# Side-chain swaps in a minibinder against a cytochrome c domain

The target is a cytochrome c domain-containing protein from unclassified Acidobacteriota, possibly a single domain of it: MGGSLLRAAQTTTSTTTSDQTTWSGVYTEAQAKRGEALYADKCSSCHAPDLTGLDQAPALAGNDFNTNWNDLSLNDLFERIHISMPGDKPGTLSRQEVADLVAFILQRGNFPAGQAELSTQAEALKGIKFVAKKP

The starting design is a 90-residue minibinder: QSLYEEALRILRRLYRRYRRKIESGRASKRDRRLYEFLEWLIDLFERNRDLRGLPMLRKYAELVVEYYREGGGDEEGEEEYIEKIMRVPL

A model of the two together, with the target as the first chain:
Amino acid sequence: MGGSLLRAAQTTTSTTTSDQTTWSGVYTEAQAKRGEALYADKCSSCHAPDLTGLDQAPALAGNDFNTNWNDLSLNDLFERIHISMPGDKPGTLSRQEVADLVAFILQRGNFPAGQAELSTQAEALKGIKFVAKKP
Amino acid sequence: QSLYEEALRILRRLYRRYRRKIESGRASKRDRRLYEFLEWLIDLFERNRDLRGLPMLRKYAELVVEYYREGGGDEEGEEEYIEKIMRVPL
Repeated sequence: MGGSLLRAAQTTTSTTTSDQTTWSGVYTEAQAKRGEALYADKCSSCHAPDLTGLDQAPALAGNDFNTNWNDLSLNDLFERIHISMPGDKPGTLSRQEVADLVAFILQRGNFPAGQAELSTQAEALKGIKFVAKKP
Repeated sequence: QSLYEEALRILRRLYRRYRRKIESGRASKRDRRLYEFLEWLIDLFERNRDLRGLPMLRKYAELVVEYYREGGGDEEGEEEYIEKIMRVPL
């Protein structure tokens, strides 16, 4: 079967992604570090360096943020950011940049890191549930 | 529930309007971004029919319905209004 690797990648992205949460270790510390630099460059003027938010923009960490995204997927959060952020230049972030930023947001929200980077692929991200409360 | 159904009906009407702009070749980059946002929001509503546990979606539904009840939907105010909806907390 000449498409075995491609088929395995498609199968993996469509079936295994439904079993993870924000507590499963879905980003790496290195990825979050890249996200930190992107956040400082592109996001902190509106959301504050410590993610607490400012007049114009909400906090990206804490109870209100977690409540808004609880029970939704990381793809829902990812795509919202990809479509609408940064507010002054919406739609200018690559999917990799958004993945790195989400990793940073998760790190600052005290969700655990793991061994694999957060995916840029919608199907994988749909399989990661945002769970606010630590199990 | 009538809020959910009314909001989704309005969102689908907006989505079709922007789709026609895109298909006719008259859509700006801003129009395409608003189309993508509407697609994201409609998908979220379609997967989450019960708004009681989803305060963000409930807020979106309230804003959409209030805008259209107040006579909204003209082209000049529509883009600004959709962008206002996009400011609902991440």

The site centres on helical target residues N68, W69, D76, R80, I83 and S84, bordered by loop residues such as L72 and P90. The binder faces it with helices 2, 3 and 4, the loop before helix 3, and its C-terminal tail. All structures and binding outcomes here come from computation, and none has been measured.

Each step makes a swap in the best design so far. Target residues are labelled as such; all others belong to the binder.

## Step 1: W40D

What happens when aspartate replaces tryptophan 40 in helix 2?

Result: The swap is predicted to impair binding severely and is dropped. W40 lies against target W69, E79, R80 and I83 and hydrogen-bonds to the backbone of target D76. With aspartate, the binder cannot be placed reliably. Losing the broad ring probably removes an anchor, and a negative charge near target D76 and E79 may add repulsion.

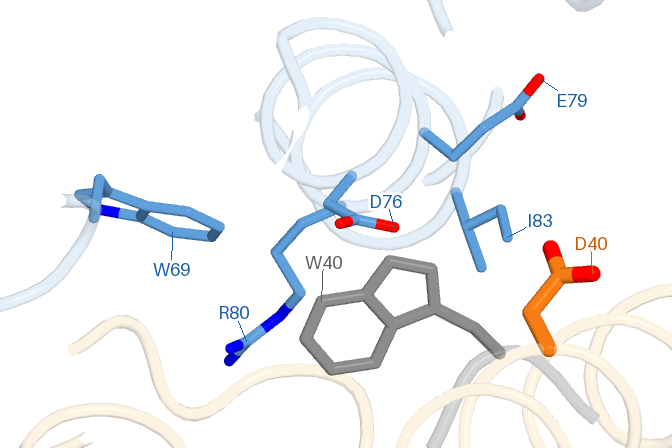
W40D near target W69, D76, E79, R80 and I83, with the old side chain gray, the new one orange and target residues blue. These views use one predicted model apiece and draw its polar contacts as dashes; the text follows the consensus of the predictions, so the two can differ.

## Step 2: E36V

How does the design fare with valine for glutamate 36 in helix 2?

Result: The swap is predicted to be tolerated, without benefit, so E36 stays. Both side chains touch target I83, suggesting that this contact needs only some hydrocarbon. Elsewhere, P89 gains contact with the target while W40 and L90 lose some.

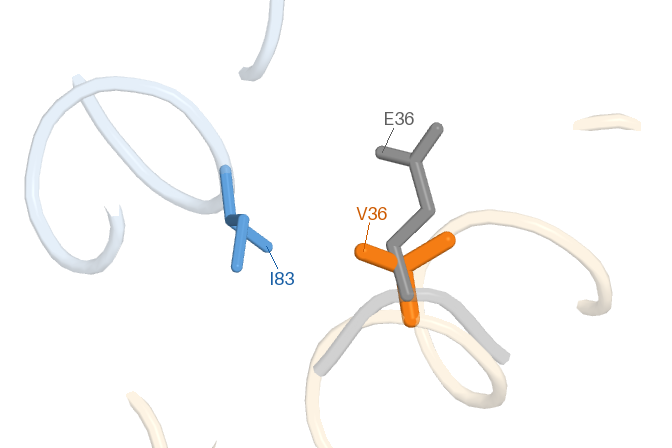
E36V beside target I83.

## Step 3: R33I

What follows from exchanging arginine 33, in helix 2, for isoleucine?

Result: The modelled interface improves, and R33I is carried forward. Arginine rests on target I83 and P90, whereas isoleucine keeps only the proline. A compact nonpolar group may suit that ring better than a flexible, charged one. F37 also comes against target R80, although V88 loses its backbone hydrogen bond to that residue.

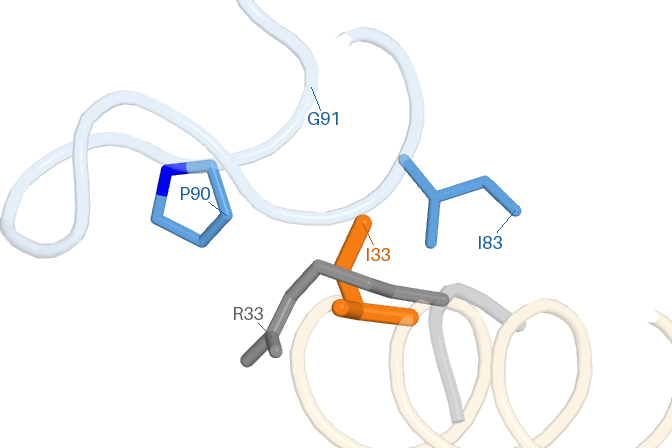
R33I with target I83, P90 and G91.

## Step 4: L44A

What does shortening leucine 44 to alanine do in helix 2?

Result: The variant is inferior by the score, so L44 remains. Leucine reaches target L72 and D76, while alanine makes no lasting contact. A methyl group is probably too short to fill the space between the proteins.

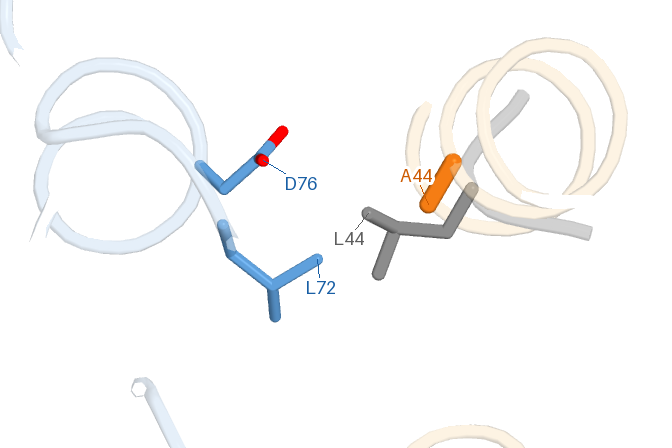
L44A with target L72 and D76.

## Step 5: L54F

How does phenylalanine compare with leucine 54, in the loop before helix 3?

Result: Predicted binding is essentially unchanged, and the swap is not kept. Leucine only grazes target N70, D71 and L72, while phenylalanine settles against the latter two. Extra nonpolar surface seems to earn little on this largely polar loop.

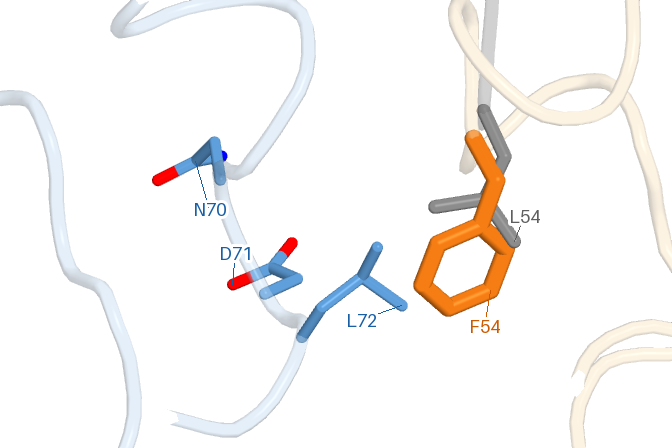
L54F with target N70, D71 and L72.

## Step 6: L54V

And what if valine takes the same loop position?

Result: The modelled interface deteriorates, and valine is rejected. Even leucine's light touch on target N70, D71 and L72 disappears. The shorter side chain probably lacks reach, and its branching next to the backbone may also suit the loop poorly.

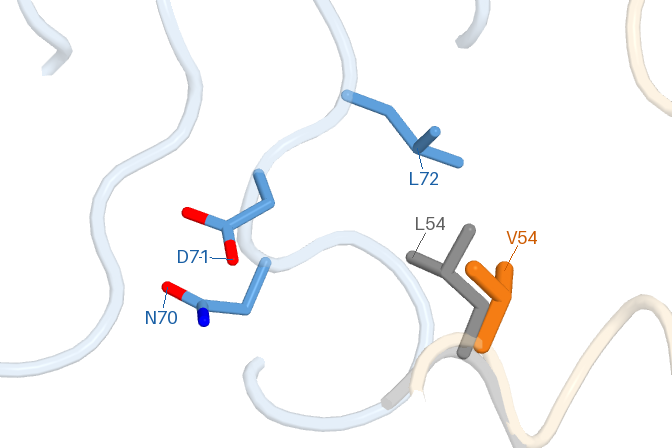
L54V with target N70, D71 and L72.

## Step 7: I33Q

What is the effect of glutamine in place of isoleucine 33 in helix 2?

Result: The swap is predicted to be damaging, so I33 stays. Both residues lie on target P90, so the difference may be chemical. Like the original arginine, glutamine has a polar end, and a proline ring offers it no hydrogen-bonding partner.

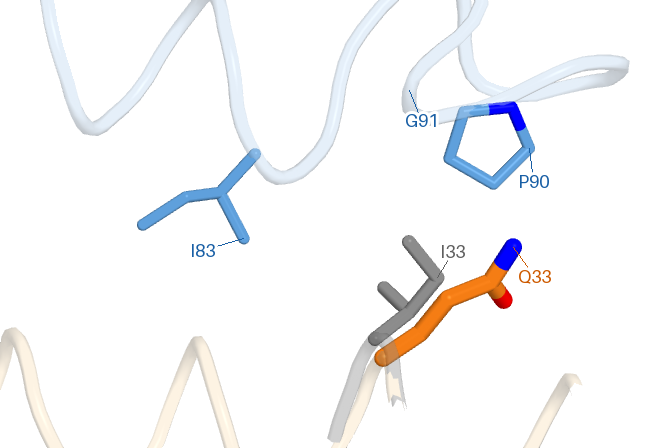
I33Q with target I83, P90 and G91.

## Step 8: L54H

How does histidine perform in place of leucine at loop position 54?

Result: It is predicted to improve binding, and L54H joins the best design so far. Where leucine merely brushes the surface, histidine hydrogen-bonds to the backbone of target N68 and N70 and leans on target N68 and L72. Elsewhere, L51 meets target D71 and L90 meets target W69. Histidine plausibly combines reach, which valine lacks, with polar atoms, which leucine and phenylalanine lack.

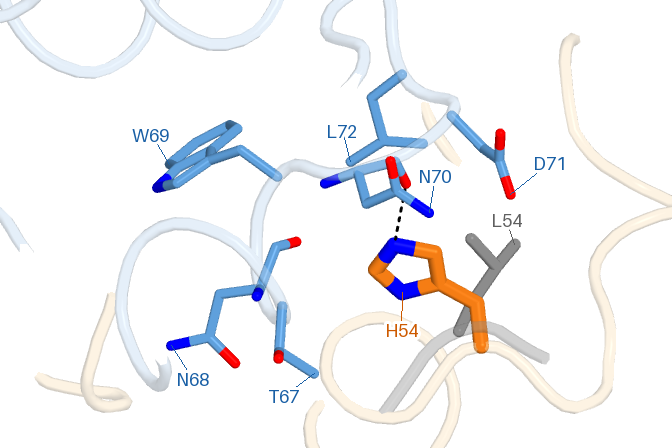
L54H with target T67, N68, W69, N70, D71 and L72.

## Step 9: M56L

What changes when methionine 56 in helix 3 becomes leucine?

Result: The two designs are level by the score, and M56 is retained. Either nonpolar side chain covers target N68 and W69. Shifts nearby may offset each other: P89 picks up both of those residues, while H54 loses its hydrogen bond to target N68 and L90 leaves target W69.

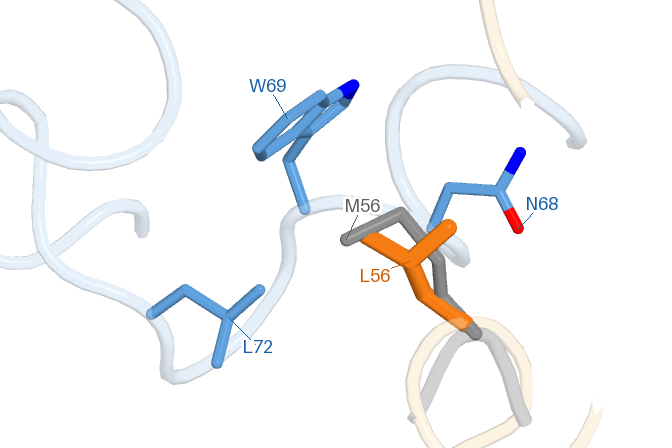
M56L with target N68, W69 and L72.

## Step 10: L90Y

What does tyrosine do in place of the binder's C-terminal leucine?

Result: It is predicted to be tolerated, but brings no gain and is not adopted. Leucine touches target W69 and R80; tyrosine touches target R80, I81 and M85. The larger ring appears to trade one patch for another of similar worth.

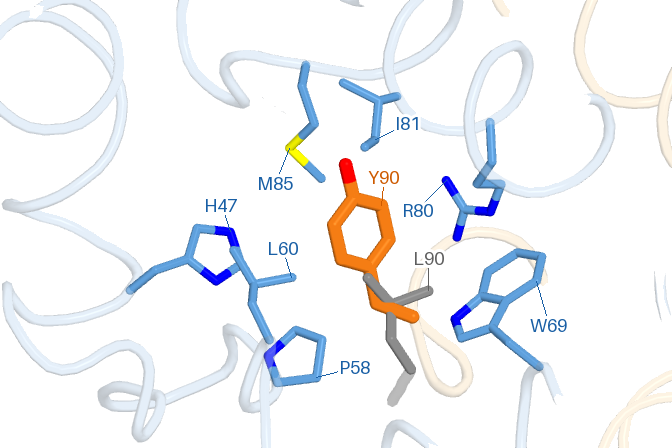
L90Y with target H47, P58, L60, W69, R80, I81 and M85.

## Step 11: I33M

How does methionine compare with isoleucine at position 33 of helix 2?

Result: Modelled binding holds steady, so I33 stays. Methionine keeps the contact with target P90 and extends to target I83 and S84. With arginine and glutamine both trailing isoleucine, nonpolar character seems to matter more here than extra reach.

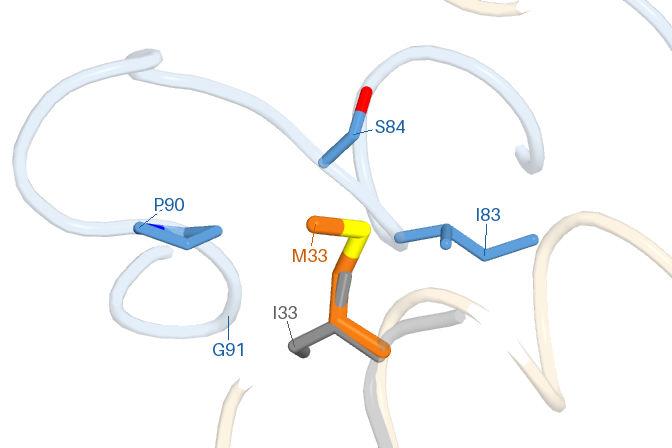
I33M with target I83, S84, P90 and G91.

## Step 12: K29R

What comes of replacing lysine 29 in helix 2 with arginine?

Result: The swap is predicted to be neutral and is set aside. Lysine skims target P90 and T92, while arginine hydrogen-bonds to the backbone of target P90. Such a bond at the rim may yield little because water competes for both partners.

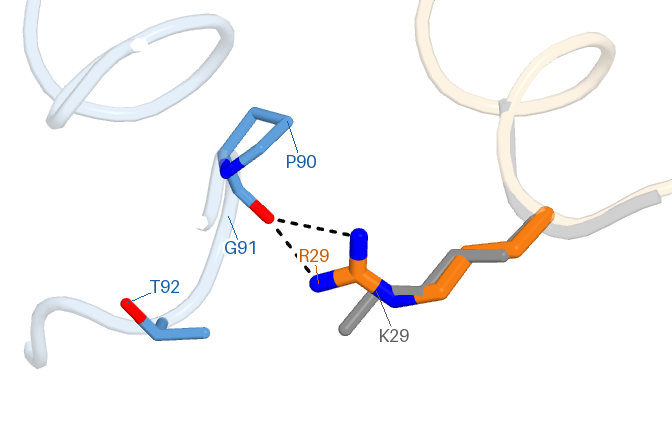
K29R with target P90, G91 and T92.

## Step 13: P89Y

How does the design respond to tyrosine for proline 89 in the tail?

Result: The swap is predicted to be advantageous and is carried forward. Proline hardly reaches target P58 and N68, whereas tyrosine rests against the asparagine. R87 gains a hydrogen bond to the backbone of target G87, and H54 moves from target N68 to D71, giving up its bond to the former. The benefit could come from the ring, from freeing the backbone of proline's constraint, or from these wider shifts.

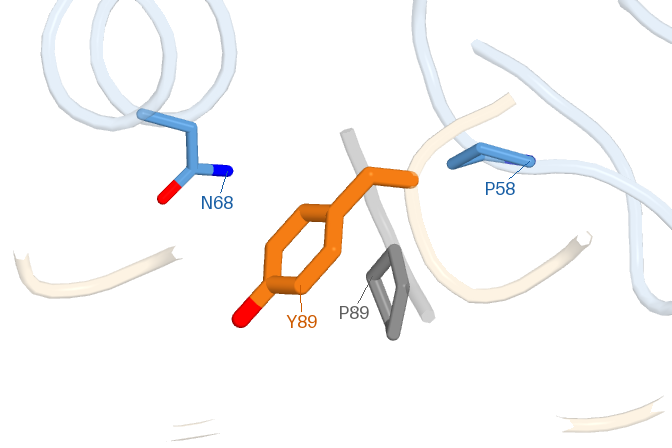
P89Y with target P58 and N68.

## Step 14: I42V

What happens if isoleucine 42 in helix 2 is trimmed to valine?

Result: Predicted binding stays about the same, and I42 remains. Neither side chain holds a contact with the target, which probably explains the indifference to this small change.

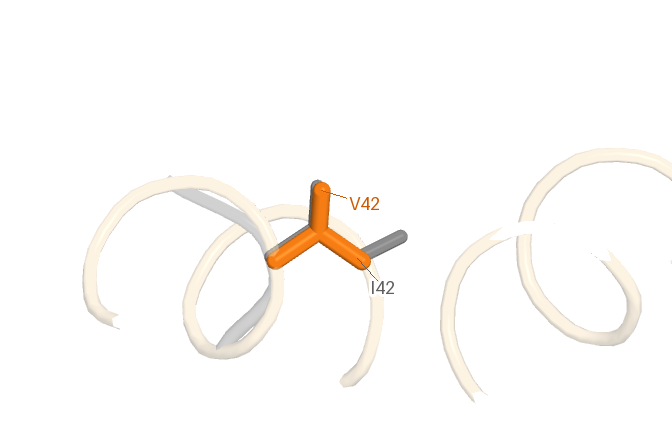
I42V, with no target residue near enough to draw.

## Step 15: Y89L

How does leucine compare with tyrosine at tail position 89?

Result: The modelled interface deteriorates sharply, so Y89 is kept. Leucine still touches target N68, and the contacts do not explain so large a drop. Tyrosine's flat ring or hydroxyl may supply something that neither leucine nor proline can.

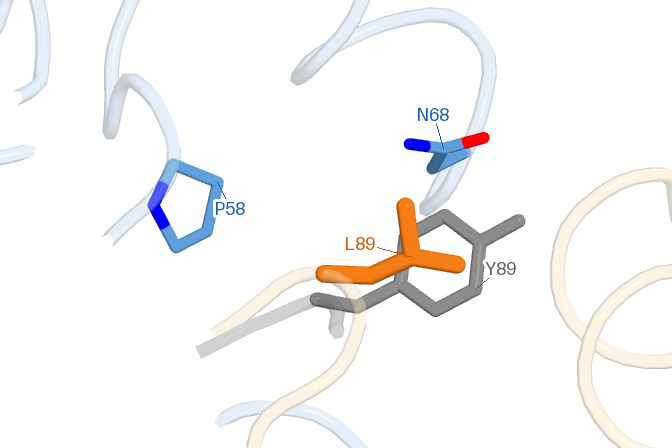
Y89L with target P58 and N68.

## Step 16: R16E

What does reversing a charge in helix 1, from arginine 16 to glutamate, do?

Result: The reversal is predicted to be tolerated, with no advantage, and R16 stays. Neither residue engages the target, so the charge is probably too remote to matter.

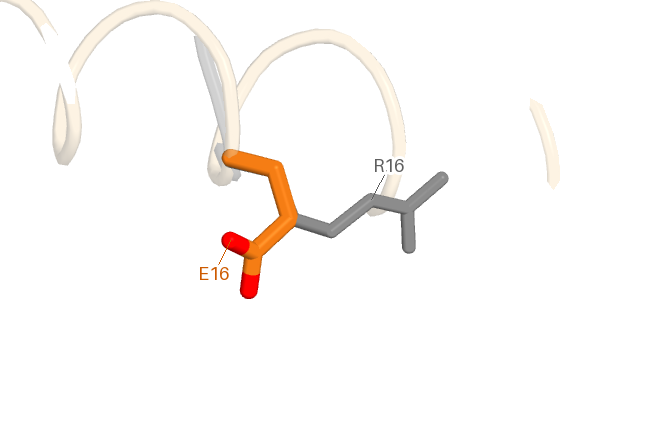
R16E, with no target residue close enough to show.

## Step 17: D50G

What follows when glycine replaces aspartate 50, in the loop after helix 2?

Result: The variant is comparable by the score and is not taken up. Neither residue has a stable target contact. Nearby, L51 replaces H54 against target D71, and H54 regains its hydrogen bond to the backbone of target N68. The loop seems to have alternative arrangements of similar value.

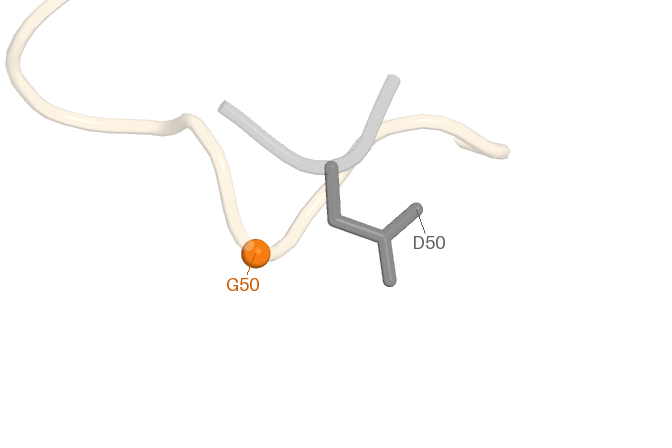
D50G, with the old binder laid onto the new pose and no target residue near enough to draw.

## Step 18: R47I

What is the effect of isoleucine for arginine 47 in helix 2?

Result: Computed binding hardly changes, and R47 is retained. Its salt bridge to target D76 disappears, and isoleucine makes no steady contact instead. However, D43 no longer sits close to the like-charged target D76, and H54 gains a hydrogen bond to the backbone of target N70 as R87 loses its bond to target G87. These gains and losses may cancel.

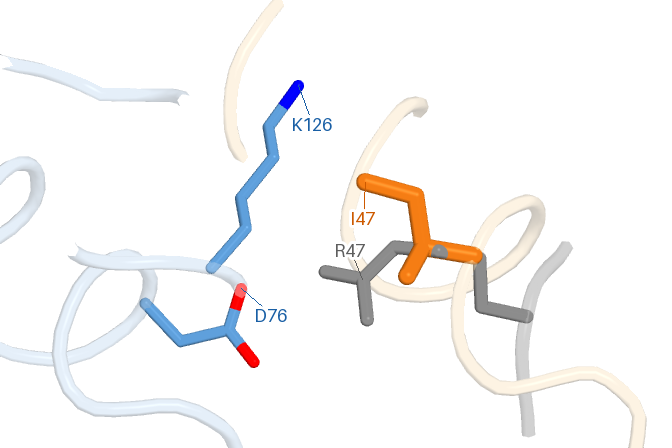
R47I with target D76 and K126.

## The final design

The best design overall carries R33I, L54H and P89Y. It is predicted to bind far better than the start, with a confidently modelled interface.

Its sequence is: QSLYEEALRILRRLYRRYRRKIESGRASKRDRILYEFLEWLIDLFERNRDLRGHPMLRKYAELVVEYYREGGGDEEGEEEYIEKIMRVYL

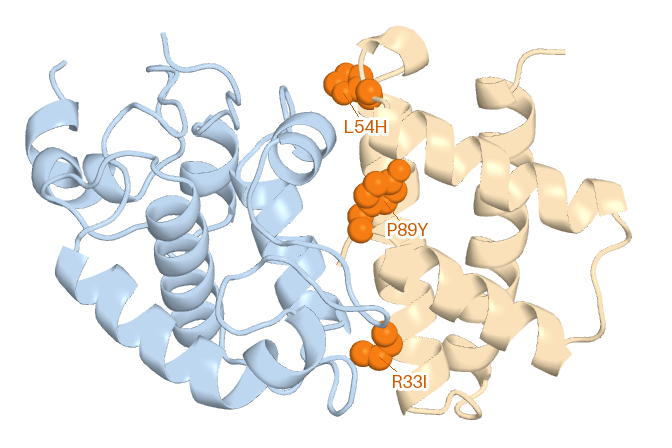
The whole final complex, with the target pale blue, the binder pale orange and side chains that differ from the start as orange spheres.

## What this target wants from a binder

The predictions favor a nonpolar face on helix 2. Tryptophan at 40 spans target W69, R80 and I83 and bonds to the backbone of target D76, with leucine at 44 reaching target L72 and D76. Position 33 does best with isoleucine or methionine against target P90.

Along the target's more polar stretch from N68 to D71, the predictions favor rings bearing polar atoms: histidine at 54 and tyrosine at 89. Histidine's hydrogen bonds vary between models, and in the final one it simply rests on target D71, so no particular bond should be assumed essential.

There is more latitude at contact positions 29, 36, 47, 56 and 90, and at 16, 42 and 50, which make no steady contact, though each is sampled with only one alternative. The predictions disfavor aspartate at 40, short side chains at 44 and 54, arginine or glutamine at 33, and leucine at 89.